Side-chain substitutions in a minibinder against an archaeal DUF5615 protein

The target was a DUF5615 domain-containing protein from Archaea.

Target sequence: MRPLYCDESIWIPVADGLRRRGWTIHTTRGESMLGAPDREQLAFAVDNDWVLVTFDDDFLSLVESEQLEHSGIIYVRQAGRDIGDVVKAVDAHLETRSPDDRDIAYC

Starting binder sequence: MEPIYIAIATEVARRNRGKSVPEIAKVLRREFVNFVVYMGESPASARRMARKNVAQYVREHLN

All structures and outcomes reported here were predicted by a structural model, and none was verified by measurement.

1. Binder arginine 15 was changed to tryptophan and glutamate 31 to lysine. The mutant was predicted to bind far more weakly than the starting design, which remained the parent. In the parent, Arg15 lay against target Trp11, while Glu31 touched target Asp82 and Ile83 and hydrogen-bonded to the Ile83 backbone. The mutant could not be placed reliably on the target, and this result alone did not separate the two substitutions.

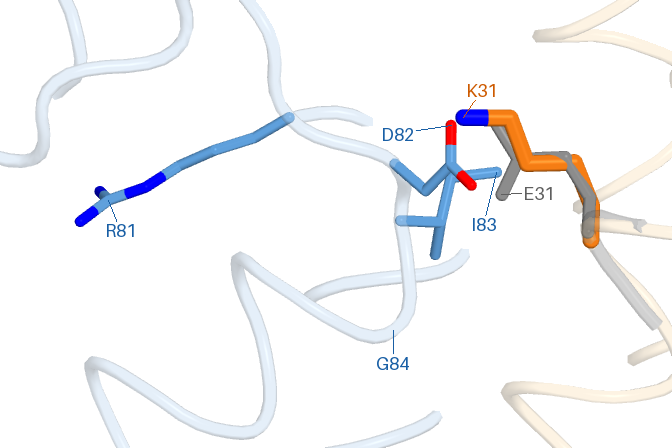
Glutamate 31 to lysine, overlaid on the parent's pose near target Asp82 and Ile83, with the old side chain in gray, the new one in orange and target residues in blue. The close-ups each come from a single predicted structure, whose polar contacts are dashed; a bond that most other predictions lack is treated as absent in the text.

2. Changing binder glutamate 11 to methionine, in the first helix, was computed to be highly unfavorable. Glu11 had rested against target Trp11, Pro13 and Ile83. Methionine might seem suited to these largely nonpolar neighbors, but no dependable binding mode emerged, suggesting that the carboxylate mattered.

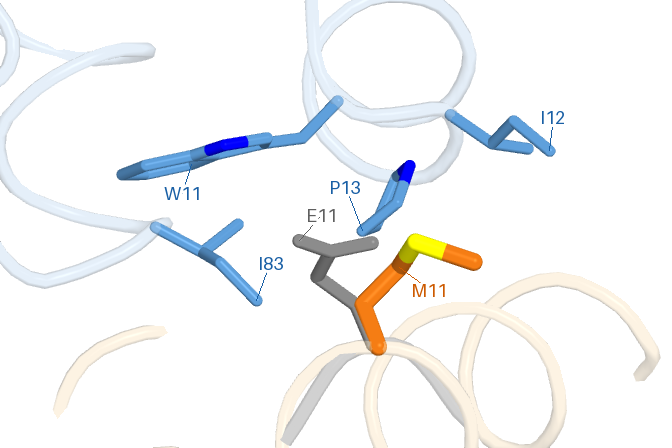
Glutamate 11 to methionine, overlaid on the parent's pose near target Trp11, Pro13 and Ile83.

3. The substitution of binder arginine 15 to isoleucine made binding much less likely, by the model. The mutant's position on the target was uncertain. A short, branched side chain may have been unable to reproduce the contact with target Trp11, whose aromatic ring can interact with both the long stem and the positive charge of arginine.

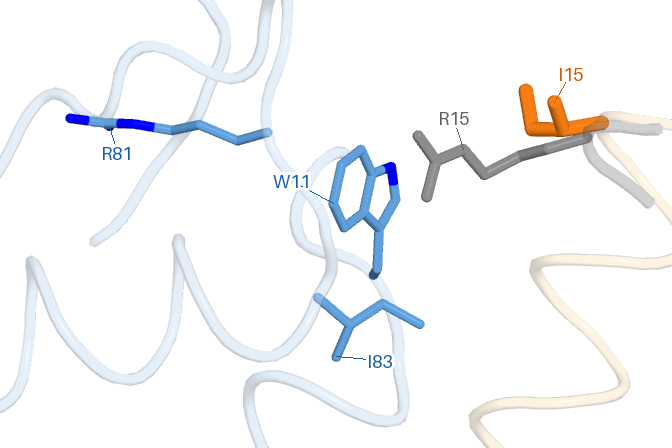
Arginine 15 to isoleucine, overlaid on the parent's pose near target Trp11, Arg81 and Ile83.

4. With alanine 7 changed to tryptophan in the first helix, the design was expected to be a weaker binder. Ala7 had touched only target Pro13, whereas Trp7 also reached Ile12 and Asp16. Elsewhere, binder Phe35 gained contact with target Ile83, and binder Tyr38 gained a backbone hydrogen bond with target Arg21. The added contacts did not explain the result, although accommodating so large a ring may have carried a cost.

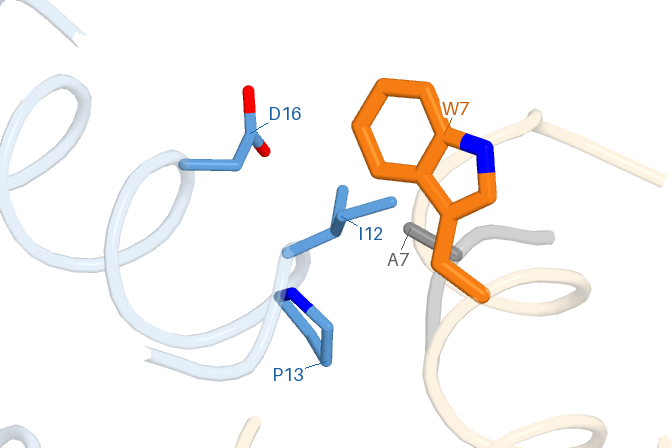
Alanine 7 to tryptophan, with target Ile12, Pro13 and Asp16.

5. On its own, the change of binder glutamate 31 to lysine was predicted to destabilize the complex severely. Glu31, in the second helix, sat near the like charge of target Asp82, so a positive residue might have formed a salt bridge. Instead, the model found no convincing arrangement. The hydrogen bond to the backbone of target Ile83 may have outweighed the repulsion, since a lysine side chain cannot accept such a bond.

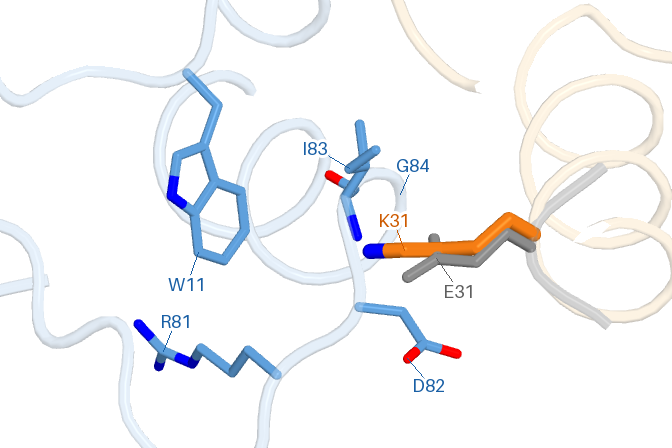
Glutamate 31 to lysine, overlaid on the parent's pose near target Trp11, Asp82 and Ile83.

6. Binder tyrosine 5 to glutamine and asparagine 34 to tyrosine were introduced together, and the pair was computed to be strongly unfavorable. Tyr5 had only grazed target Arg20, while Asn34 had hydrogen-bonded to target Asp85. The mutant had no well-defined placement. Replacing a compact hydrogen-bonding amide with a bulky ring was a plausible cause, but neither substitution was tested alone.

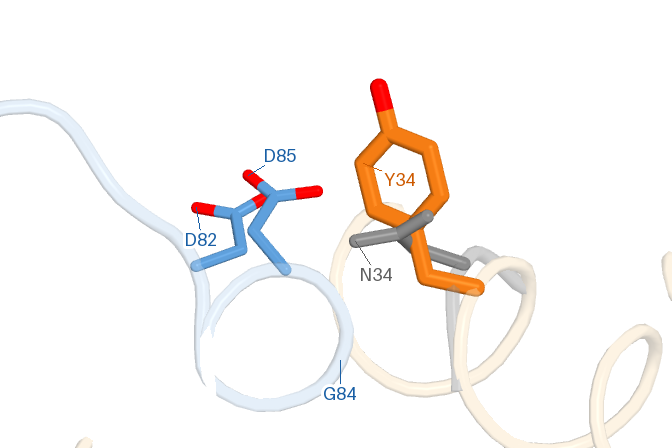
Asparagine 34 to tyrosine, overlaid on the parent's pose near target Asp82, Gly84 and Asp85.

7. Changing binder methionine 39 to tyrosine, in the second helix, gave a mutant predicted to bind much more weakly. Met39 had covered target Gly17 and Arg21, where the absence of a side chain on glycine leaves room on the helix surface. No reliable complex was obtained, so it was unclear from this mutant whether the ring or its hydroxyl was responsible.

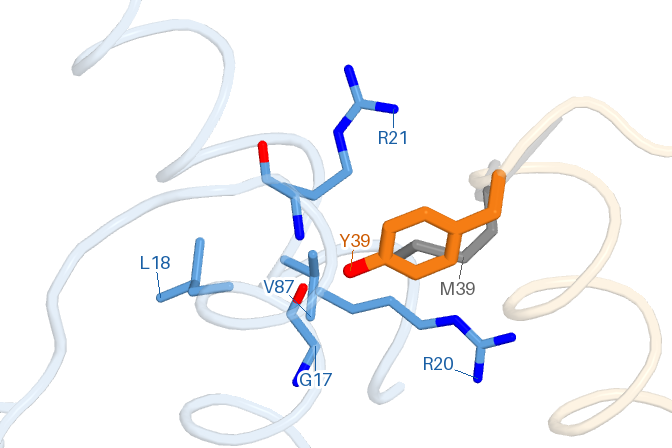
Methionine 39 to tyrosine, overlaid on the parent's pose near target Gly17, Arg21 and Val87.

8. Binder glutamate 31 was changed to isoleucine, and the mutant was less likely to bind, by the model. The binder adopted a different pose, with Ile31 against target Glu8 and Leu34 instead of Asp82 and Ile83. Removing the like charge also removed a hydrogen-bond acceptor, which may have helped to hold the original orientation.

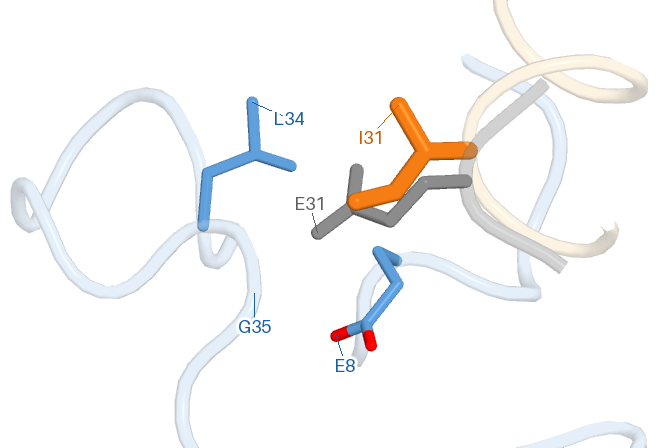
Glutamate 31 to isoleucine, with the parent overlaid on the mutant's pose near target Glu8, Leu34 and Gly35.

9. Changing binder methionine 39 to phenylalanine gave a mutant predicted to bind much more tightly, and it became the parent. Phe39 kept the contacts with target Gly17 and Arg21 and added Arg20 and Val87, although binder Ile4 lost contact with target Pro13. The flat ring probably filled the space over the glycine more completely, meeting the valine and the arginine stems. Tyrosine differs only by a hydroxyl, which suggested that this site could not accommodate that group's extra length or polarity.

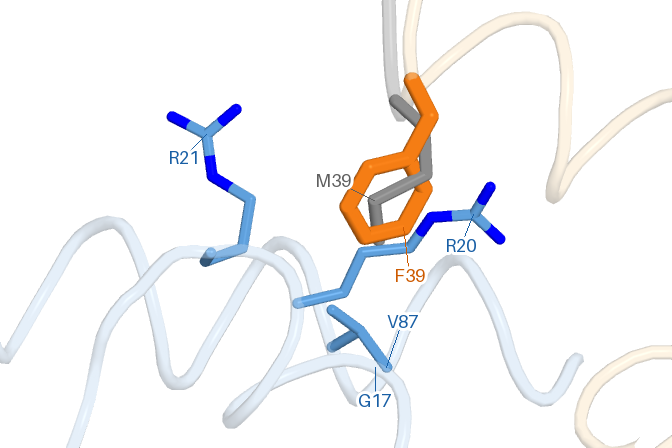
Methionine 39 to phenylalanine, with target Gly17, Arg20, Arg21 and Val87.

10. The substitution of binder glutamate 11 to leucine was predicted to destabilize the complex greatly. In this parent, Glu11 hydrogen-bonded to target Trp11 as well as touching Trp11, Pro13 and Ile83. The mutant could not be positioned with confidence. Neither leucine nor methionine offers a comparable acceptor for the tryptophan ring's NH, which could account for both results.

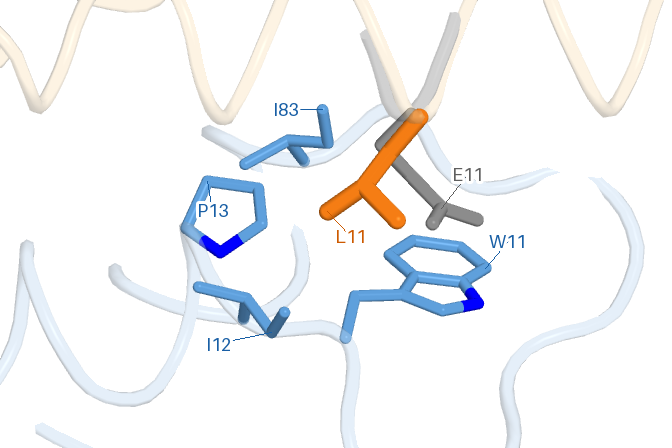
Glutamate 11 to leucine, overlaid on the parent's pose near target Trp11, Pro13 and Ile83.

11. When binder arginine 15 was changed to tryptophan alone, the mutant was expected to be a far weaker binder. Arg15 had lain against target Trp11, and no trustworthy pose was found without it. Neither an aromatic nor an aliphatic replacement had served, pointing to a role for the charge or flexible reach of arginine.

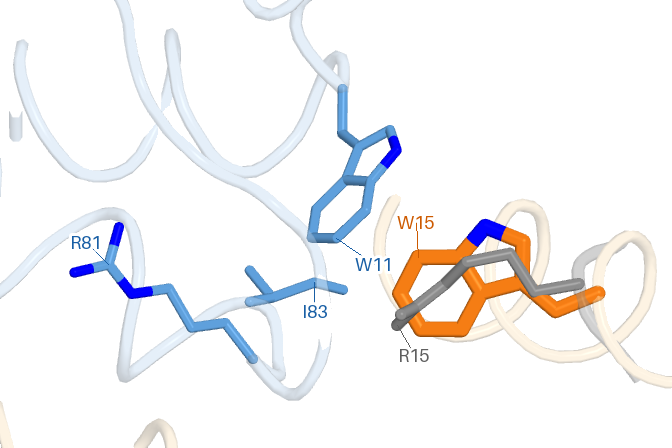
Arginine 15 to tryptophan, with target Trp11, Arg81 and Ile83.

12. Changing binder glutamate 31 to arginine made binding far less likely, by the model. The contacts of Glu31 with target Asp82 and Ile83 gave way to an uncertain placement. Like lysine, arginine offered a charge complementary to Asp82, but presumably could not replace glutamate in the hydrogen bond to the Ile83 backbone.

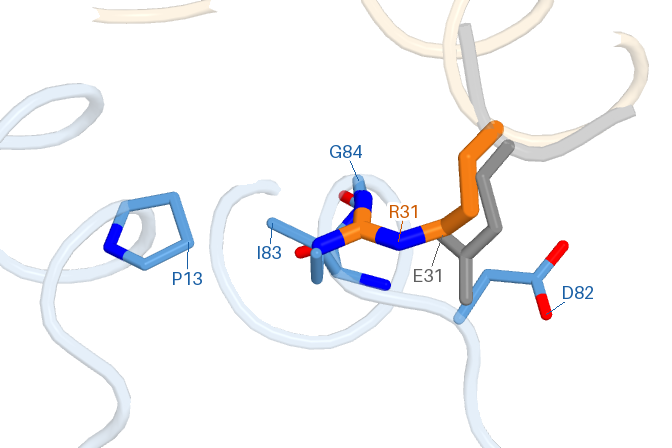
Glutamate 31 to arginine, overlaid on the parent's pose near target Asp82, Ile83 and Gly84.

13. Binder alanine 7 was changed to methionine, a substitution computed to be very unfavorable. The methyl group of Ala7 had sat against target Pro13, and the longer side chain yielded no credible binding mode. Together with the tryptophan result, this suggested that a small residue let the first helix seat properly on the target.

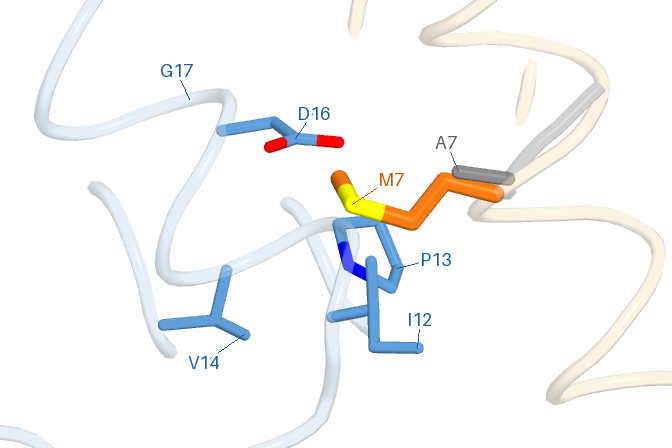
Alanine 7 to methionine, overlaid on the parent's pose near target Ile12, Pro13 and Asp16.

14. The substitution of binder asparagine 53 to phenylalanine, in the third helix, was predicted to stabilize the complex greatly and was carried forward. Neither residue made a consistent contact with the target. Elsewhere, binder Asn34 gained packing and a hydrogen bond with target Asp82, while binder Arg30 lost its salt bridge to that residue and binder Glu31 stopped packing against target Ile83. The effect was presumably indirect, perhaps through the packing of the binder's own helices, but the contacts did not establish a cause.

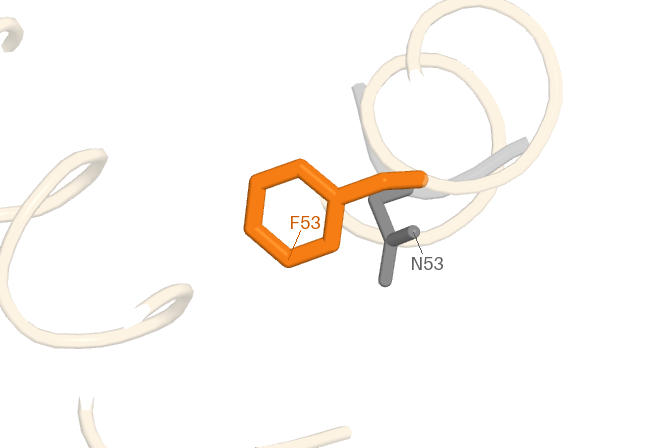
Asparagine 53 to phenylalanine, with no target residue close enough to be drawn.

15. With binder tyrosine 38 changed to glycine, the mutant was predicted to bind far more weakly. Tyr38 had extended from the second helix across target Val87, Lys88 and Asp91, hydrogen-bonding to Asp91. In the mutant the binder shifted, and Gly38 only brushed target Pro13. The substitution probably removed an anchor that combined a broad ring with a polar tip, and glycine may also have loosened the helix.

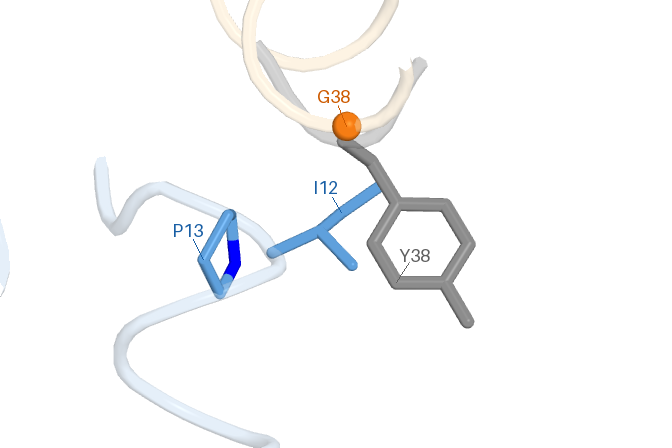
Tyrosine 38 to glycine, with the parent overlaid on the mutant's pose near target Ile12 and Pro13.

16. Binder alanine 9 to phenylalanine and leucine 28 to methionine were introduced together. The mutant was expected to be a stronger binder and became the parent. These positions, in the first and second helices respectively, had no persistent contact with the target before or after. Improved packing within the binder was one possible explanation, but neither substitution could be credited separately.

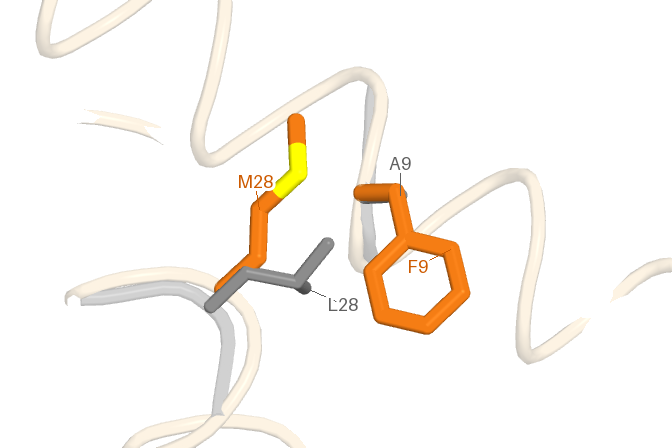
Alanine 9 to phenylalanine and leucine 28 to methionine, with no target residue close enough to be drawn.

17. Binder glutamate 31 to arginine was tested in this new parent and was computed to be highly unfavorable. Glu31 had still touched target Asp82 and hydrogen-bonded to the Ile83 backbone, and the mutant again lacked a reliable pose. The intervening substitutions had apparently not relieved the dependence on glutamate, and the parent was retained.

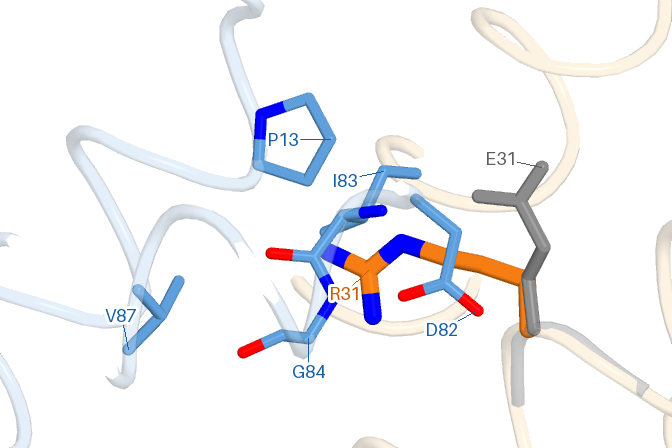
Glutamate 31 to arginine, overlaid on the parent's pose near target Asp82, Ile83 and Val87.

The best design carried four substitutions: alanine 9 to phenylalanine, leucine 28 to methionine, methionine 39 to phenylalanine and asparagine 53 to phenylalanine. It was predicted to bind far more tightly than the starting design, and its interface was modelled with confidence.

Final binder sequence: MEPIYIAIFTEVARRNRGKSVPEIAKVMRREFVNFVVYFGESPASARRMARKFVAQYVREHLN

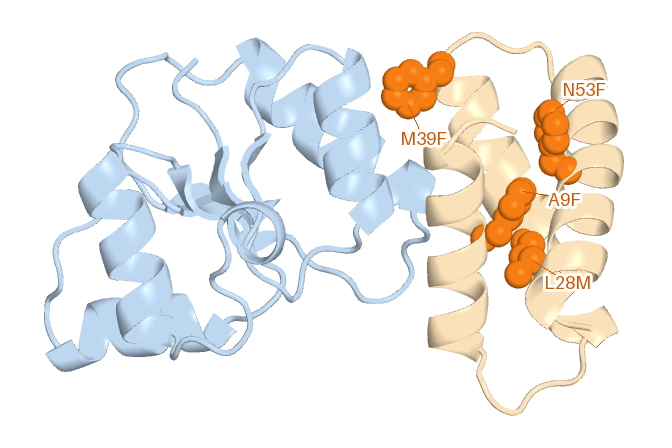
The final complex, with the target in pale blue, the binder in pale orange and the side chains that differ from the start as orange spheres.

The predictions favored a binder that laid two helices across the target, combining close packing with specific hydrogen bonds. On the binder's first helix, they favored a small Ala7 against target Pro13, a hydrogen-bond-accepting Glu11 at target Trp11, and a long, positive Arg15 beside the same ring. On the second, they favored Glu31 at the backbone of target Ile83, Tyr38 spanning target Val87, Lys88 and Asp91, and a nonpolar aromatic Phe39 over target Gly17. Binder Asn34 supplied hydrogen bonds to target Asp82 and Asp85, but was never varied alone. The salt bridge from binder Glu2 to target Arg20 and the nonpolar binder residues Ile4, Ile8 and Phe35 completed the interface and went untested.

The predictions disfavored bulk at binder position 7, hydrophobic replacements at 11 and 15, glycine at 38 and a ring hydroxyl at 39. They also disfavored positive or nonpolar replacements for Glu31, despite its like-charged neighbor on the target. Apart from Phe39, the favored substitutions lay outside the contact surface, at position 53 and at 9 and 28 together, where nonpolar side chains may have supported the binder's own fold.